Nanobody mutations at a helix and strand of a DUF3892 family protein

A phenylalanine on a helix of the target, a DUF3892 family protein, was the landmark of this site. With a nearby leucine and valine it formed a hydrophobic patch, while a strand leading into the helix offered backbone hydrogen bonds.

Target sequence: MSKWPDYVITAVRYDGDTIERVRVYEGDGEQLTDRQTRSRTAVMLSLFVQRDYCTAYQDGNGEWRKGADVETVDVDGTTYIRTDGNDIASDDLGELPDF

Starting nanobody: QVQLVESGGGLVQAGGSLRLSCAASGRTDSIYYSGWYRQAPGKQRELVAAIISGGRTGYGDFVKGRFTISRGNAKNTVYLQMNSLSVEDTAVYYCAALGEGDFDVPGEGDDPFNYWGQGTQVTVSS

This is the structural model for those sequences.
Amino acid sequence: MSKWPDYVITAVRYDGDTIERVRVYEGDGEQLTDRQTRSRTAVMLSLFVQRDYCTAYQDGNGEWRKGADVETVDVDGTTYIRTDGNDIASDDLGELPDF
Amino acid sequence: QVQLVESGGGLVQAGGSLRLSCAASGRTDSIYYSGWYRQAPGKQRELVAAIISGGRTGYGDFVKGRFTISRGNAKNTVYLQMNSLSVEDTAVYYCAALGEGDFDVPGEGDDPFNYWGQGTQVTVSS
């Protein structure tokens, strides 16, 4: 089984082109624990100090599957949060439910 | 409430070193992230380094290898060791902190920190 990173994003709320808040679990090797909500800036600071995030989705059996790694990209001096690494001036965590 | 006071700035020749200190007072047990920003004349403020209470660190791309952020033993002092300084490092350096209870509070722009020091000048001469 794949090992989870430090944090796992399972839902996102956008405000226009940027993240407002995310629903996050802590990765505990094989398990996801401690569901919490984090602001955009808390996620950015976590990534800056090299904490690892990925997205996840539930399969047809309700089990969590790893989505994509979360990265930052720098576009004209502004940092954005994306899973695809594209140099686009917006946040984009791919397909996640709203909450 | 947290108060932050920087020290250790000054004039140094290119290639030299300085160690900046940031002393925290008040409710320092709530501090989770500490960091250093800098602002050069005519430039936007930029994040230099950050450290989490668990000890992980991060650095801006321009810093890699030259600066080290660390905590003192009492955990109410944060340091920035700056080596191999160049004239491009000339700036006012600011200490900043973010409390544990503020993770779900939206920050302002790209500046997530809630507490700031007054700044200390670093000037690198050629």

All structures and shifts in binding were computed, and none was checked by experiment. Numbering runs sequentially along each chain and follows no antibody scheme.

At the start, the binder's Leu47 and Ala50 lay against target Phe48, and its Tyr33, Pro112 and Phe113 gathered around target Leu45. In CDR2, Arg56 and Thr57 reached the target loop at Gln50, while in CDR3, Phe103 paired its backbone with target Ser39. Each mutant was made from the best design so far and compared with it.

V105Y with F113Y, both in CDR3, ranked lower than the start. Binder Val105 had only grazed target Ser39 and Thr41, whereas Phe113 had rested on target Leu45. The mutant could not be placed reliably. A bulky ring at 105 or a hydroxyl beside the hydrophobic patch may have been unwelcome, but the two effects could not be separated.

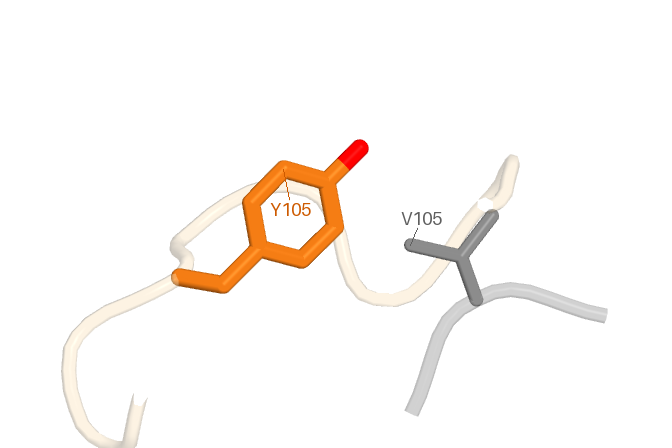
V105Y is overlaid on the earlier pose, with the old side chain gray and the new one orange; target residues, blue in close-ups, are too distant to appear here. Only one of the repeated predictions is pictured each time, with dashes for its possible hydrogen bonds; the text follows the consensus of the predictions, so the two can differ.

A50Y in CDR2 was predicted to destabilize the complex severely. The methyl group of binder Ala50 had sat directly against target Phe48, and with tyrosine there no dependable pose emerged. The likely reason was space, since the target's ring already filled the room that a large side chain would need.

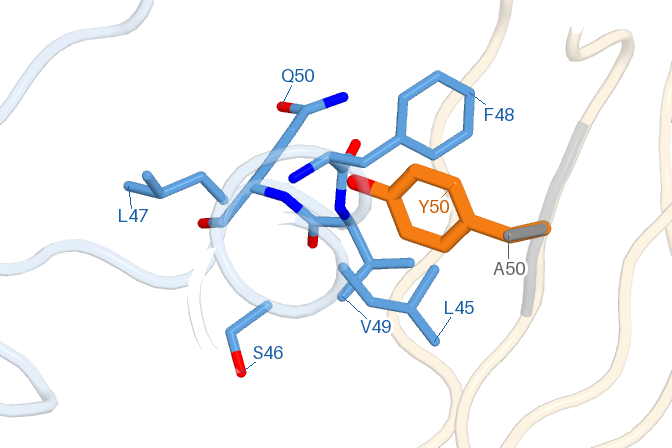
A50Y is superimposed on the earlier pose beside target residues Leu45 through Gln50.

R56D plus G58A came out far behind. Binder Arg56 had hydrogen bonded to the backbone of target Gln50 and leaned on target Arg51, while Gly58 skimmed target Phe48 and Val49. Aspartate might seem a better neighbor for an arginine, yet the mutant had no trustworthy pose. Lost reach at 56 or crowding at 58 could have been responsible.

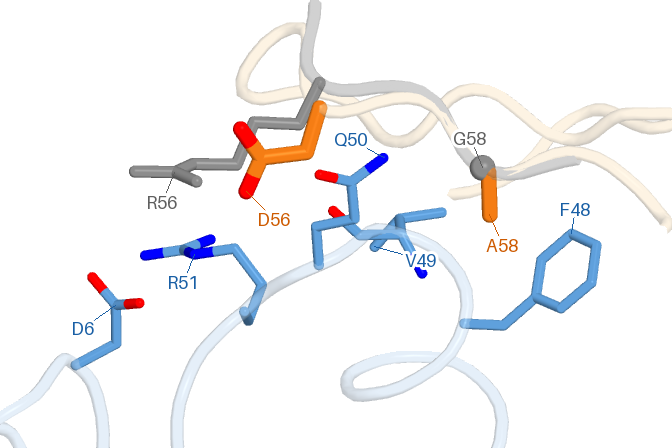
R56D and G58A are laid onto the earlier pose with target Asp6, Phe48, Val49, Gln50 and Arg51.

F103L ranked higher and became the best design so far. Leucine kept this CDR3 position's backbone hydrogen bonds to target Ser39 and added packing against target Ala42. Binder Tyr33 also gained a bond to the backbone of target Ser46. The smaller aliphatic side chain probably fitted the junction of strand and helix better than a flat ring.

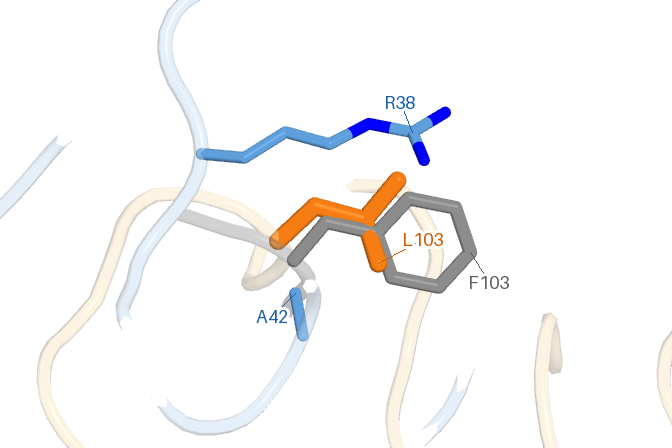
F103L is shown with target Arg38 and Ala42.

V105Q left the ranking about the same and was not kept. In the updated design, binder Val105 bonded to target Ser39 through its backbone, and glutamine did likewise. A main-chain contact can survive a change of side chain, which plausibly explained the tolerance.

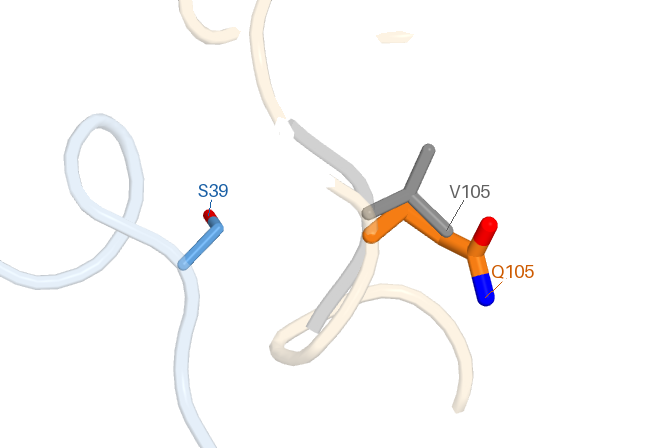
V105Q appears next to target Ser39.

Combining R56V with L98Y gave a much lower ranking. Binder Arg56 had engaged target Gln50 and Arg51, and Leu98 in CDR3 had pressed against target Leu45. The new arrangement was too uncertain to read contacts from. Tyrosine may have overfilled the space by the helix, or valine may have served the loop poorly.

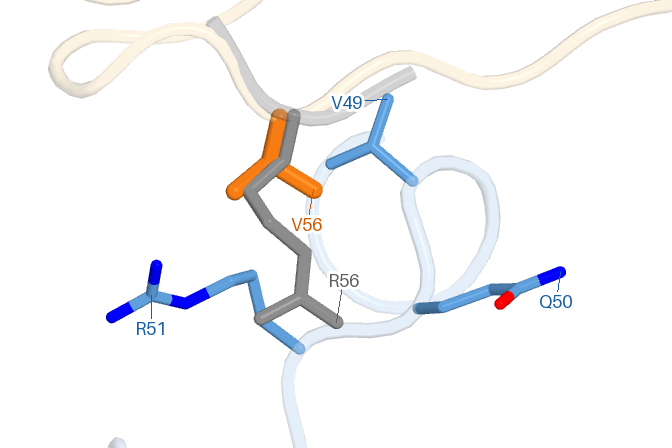
R56V is drawn with target Val49, Gln50 and Arg51.

Y33Q together with A50I was predicted to destabilize the complex greatly. Tyr33 in CDR1 had covered target Leu45, Ser46 and Val49 and hydrogen bonded to the serine, while binder Ala50 met target Phe48. No convincing pose remained. Enlarging position 50 echoed A50Y, although removing the aromatic surface at 33 could also have been costly.

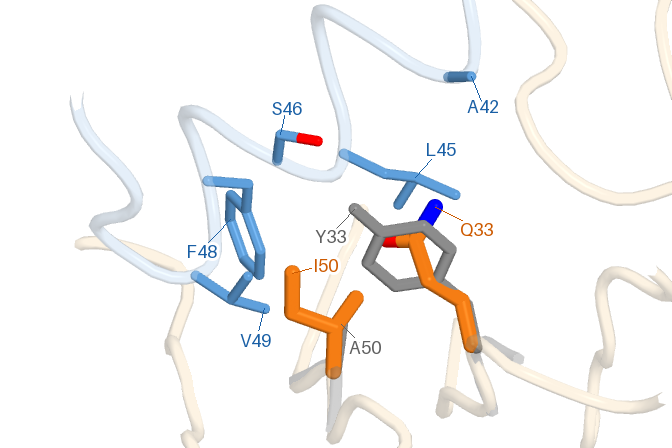
Y33Q and A50I are overlaid on the earlier pose with target Ala42, Leu45, Ser46, Phe48 and Val49.

R56N with G107D came out level in the prediction, so the pair was set aside. Binder Asn56 bonded to the backbone of target Val49 instead of Gln50 and touched target Val49 and Arg51 without bringing a positive charge. Asp107 in CDR3 found no lasting partner, where glycine had brushed target Thr41, and binder Val105 lost its bond to target Ser39. Small gains and losses may have cancelled.

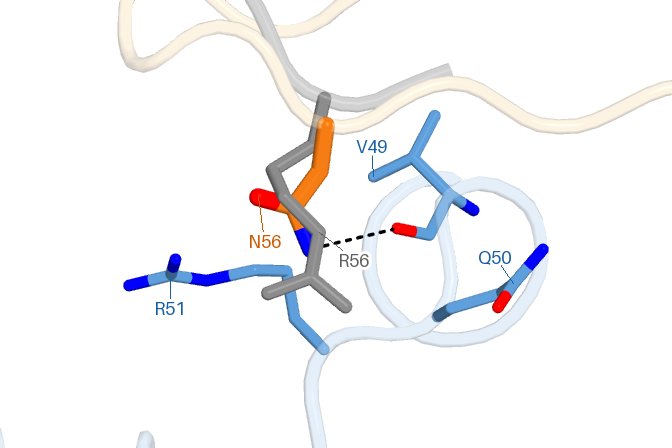
R56N is shown among target Val49, Gln50 and Arg51.

I52S and G101E together were predicted to stabilize the complex, and both were carried forward. Serine in CDR2 gave up most of the isoleucine's contact with target Val49, and CDR3 position 101 had no persistent target contact before or after. Binder Arg56 gained a bond to the backbone of target Val49, but binder Tyr33 lost its bonds to target Ser46. These contacts did not clearly explain the improvement.

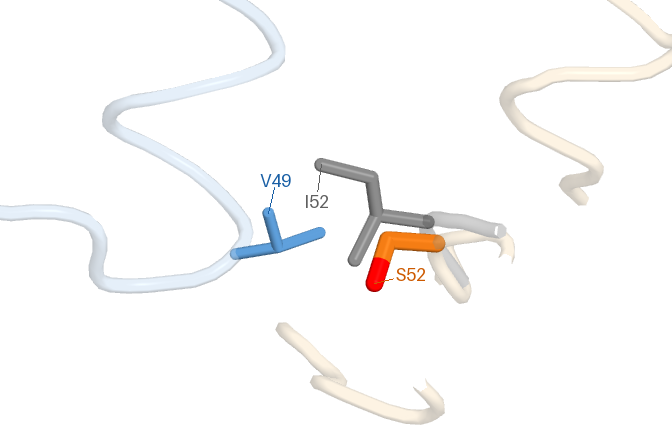
I52S is pictured beside target Val49.

G58D plus Y59H fell far behind in the prediction. Both CDR2 residues had been at the fringe of target Phe48, with Gly58 also near target Val49, and the mutant had no well-defined pose. A charged side chain beside that hydrophobic patch was a plausible cause. The earlier G58A mutant also pointed to a need for glycine, but neither tested position 58 alone.

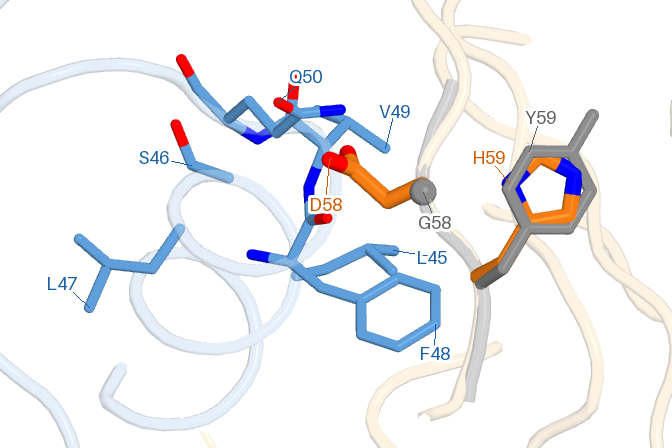
G58D and Y59H are superimposed on the earlier pose alongside target Leu45 through Gln50.

Y59T with G107D came out ahead and became the best design so far. Binder Thr59 stayed as marginal to target Phe48 as the tyrosine had been. This time binder Asp107 hydrogen bonded to both the side chain and backbone of target Thr41. Binder Pro106 also settled against target Glu20, while Pro112 left target Leu45. A carboxylate suits the first turn of a helix, where backbone NH groups lack partners. However, G107D had made no such bonds alongside R56N, so its value probably depended on the surrounding sequence, and Y59T may have contributed.

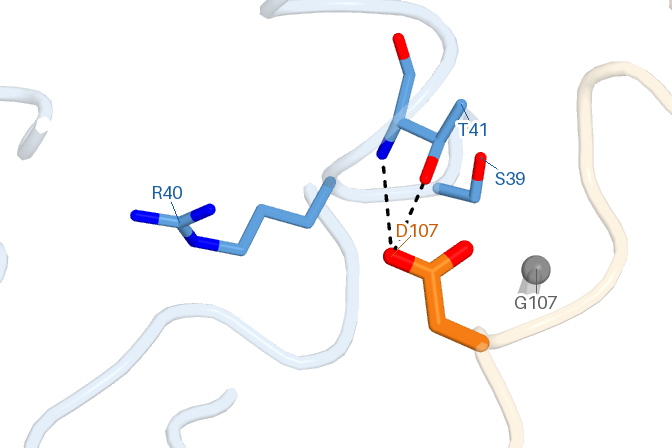
G107D is shown with target Ser39, Arg40 and Thr41.

T57L and L98I made little difference to the ranking and were not retained. Binder position 57 held target Gln50 through its backbone with either side chain. At binder position 98, leucine by now only grazed target Thr41, Ala42 and Leu45, and isoleucine grazed just Leu45. Binder Tyr33 picked up packing on target Val49. Apparently neither swap disturbed anything essential.

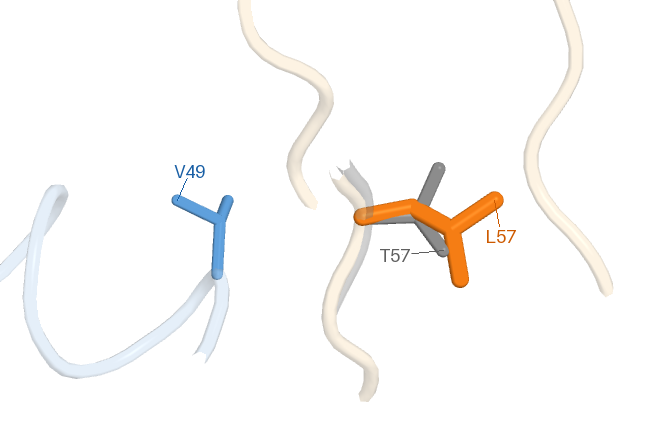
T57L appears with target Val49.

L103I paired with V105Y ranked far lower. Binder Leu103 had nestled against target Arg38 and Ala42 while bonding to Ser39, but isoleucine merely brushed target Thr37 and Arg38. Binder Tyr105 lacked even the valine's faint contact with Ser39, and binder Thr57 lost its bond to target Gln50. Branching closer to the backbone may have spoiled the fit at 103, though V105Y had already appeared in another losing pair.

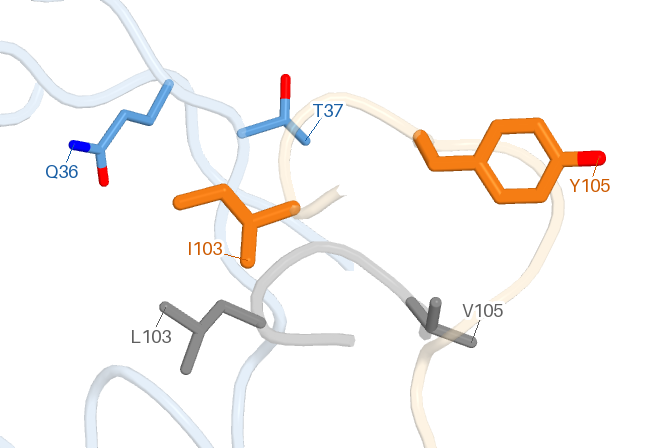
L103I and V105Y are shown near target Gln36 and Thr37, with the old binder laid onto the new pose.

G99L with F113M was predicted to stabilize the complex, and both CDR3 mutations were kept. Binder position 99 made no consistent target contact as either residue. Met113 took over the phenylalanine's packing on target Leu45, and binder Pro106 gained contact with target Arg21. Flexible methionine may have fitted the leucine more closely, or Leu99 may have shaped the loop.

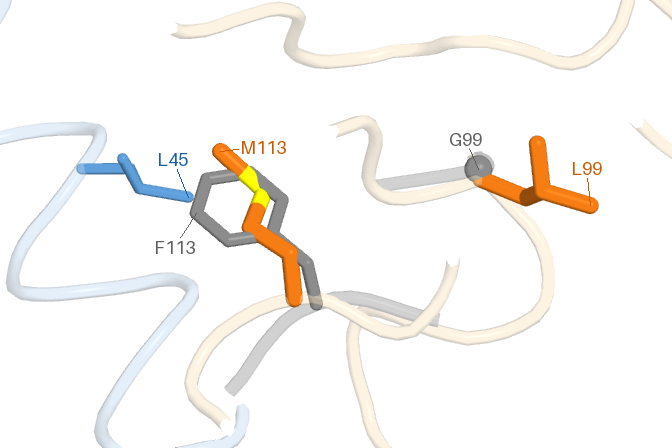
F113M and G99L are drawn with target Leu45.

Y32L plus L103Q came out behind. Position 32 in CDR1 had no regular contact with the target in either form. Binder Gln103 lost the leucine's packing on target Arg38 and Ala42 and its bonds to Ser39, and only just reached target Arg21. The binder's Asp104 and Pro106 let go of target Thr37 and Arg21, although its Tyr33 and Leu98 gained packing on the helix. This suggested that a polar side chain at 103 anchored CDR3 poorly.

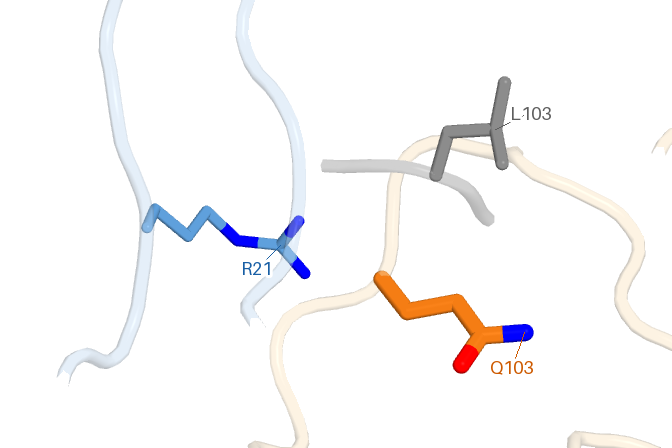
L103Q is shown by target Arg21, with the old binder superimposed on the new pose.

Y33W with D104G ranked lower. Binder Trp33 kept the tyrosine's contacts with target Leu45 and Ser46 and extended to Val49. Binder Gly104, however, only skimmed the strand where aspartate had rested on target Thr37. Binder Thr57 also lost its bond to target Gln50, and Pro106 its contact with target Arg21. The larger ring may have shifted the binder, or glycine may have loosened CDR3.

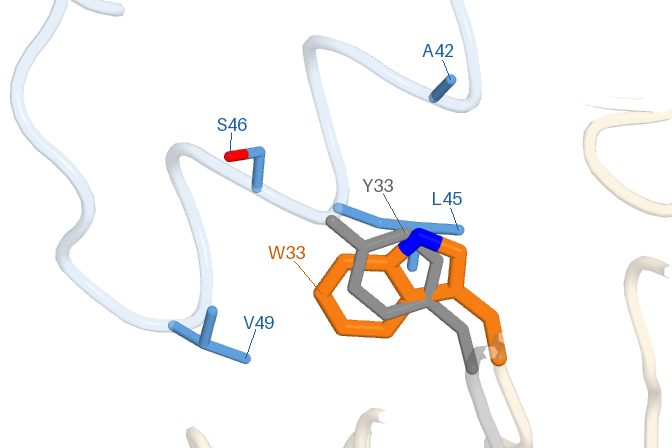
Y33W is pictured with target Ala42, Leu45, Ser46 and Val49.

D104E and P112Q produced no clear predicted change and were left out. Binder Glu104 lay against target Thr37 as aspartate had, while Gln112 lost the proline's backbone bond to target Thr41. Binder Asp107 stopped packing on that threonine, but binder Asp111 met target Arg40 and Tyr33 regained a bond to the backbone of target Ser46. The exchange seemed roughly even.

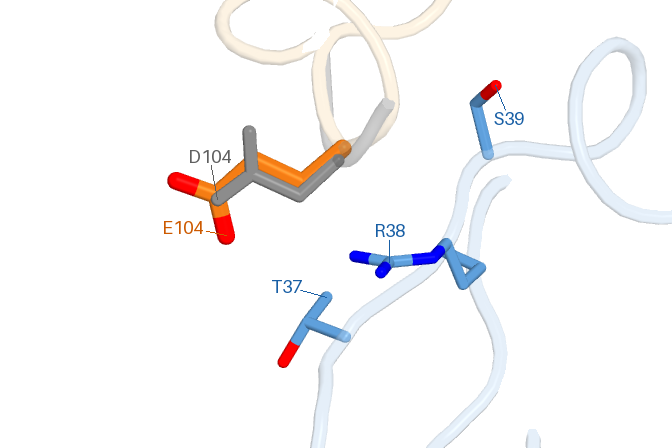
D104E appears alongside target Thr37, Arg38 and Ser39.

R56N alone ranked about the same and was not adopted. Binder Asn56 preserved the packing on target Val49 and Arg51 but lost the arginine's bonds to the backbone of target Val49 and Gln50. Binder Pro106 also slipped off target Arg21. Relief from repulsion with target Arg51 may have offset those losses.

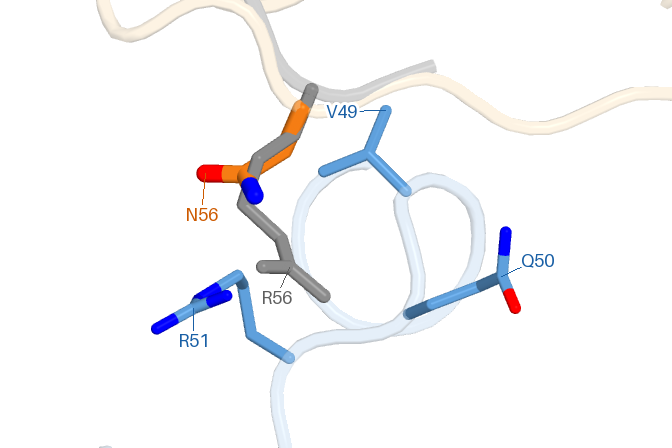
R56N is drawn beside target Val49, Gln50 and Arg51.

The best design overall carried I52S, Y59T, G99L, G101E, F103L, G107D and F113M. It ranked far higher than the start, and its interface was predicted with confidence.

Final nanobody: QVQLVESGGGLVQAGGSLRLSCAASGRTDSIYYSGWYRQAPGKQRELVAAISSGGRTGTGDFVKGRFTISRGNAKNTVYLQMNSLSVEDTAVYYCAALLEEDLDVPDEGDDPMNYWGQGTQVTVSS

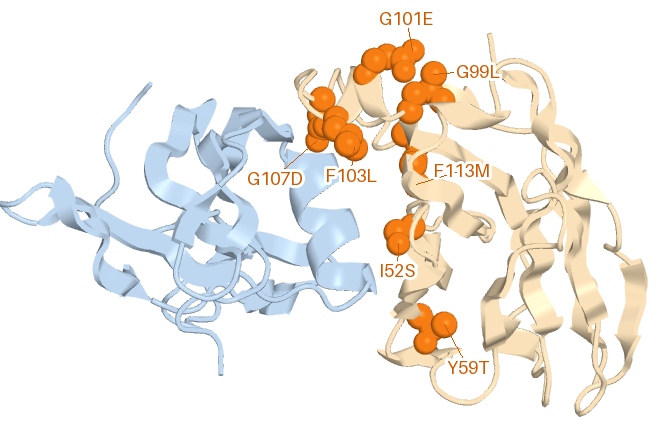
The whole final complex has the target in pale blue, the binder in pale orange and the side chains that differ from the start as orange spheres.

Along the target helix, the predictions favored close hydrophobic packing: binder Leu47 and a small Ala50 against target Phe48, and binder Tyr33 and Met113 against target Leu45. Where strand met helix, they favored leucine at binder position 103, the only improvement isolated by a single mutation, with its side chain on target Arg38 and Ala42 and its backbone paired to Ser39. Supporting it were an aspartate or glutamate at 104 on target Thr37, Pro106 on target Glu20 and Arg21, and Asp107 bonded to target Thr41. The target loop was more permissive, accepting arginine or asparagine at binder position 56 and threonine or leucine at 57.

The clearest thing to avoid in the binder was bulk at position 50. Less certainly, because they came in pairs, the predictions also disfavored replacing Gly58 or Tyr33, aspartate or valine at 56, isoleucine or glutamine at 103, glycine at 104, and tyrosine at 98, 105 or 113.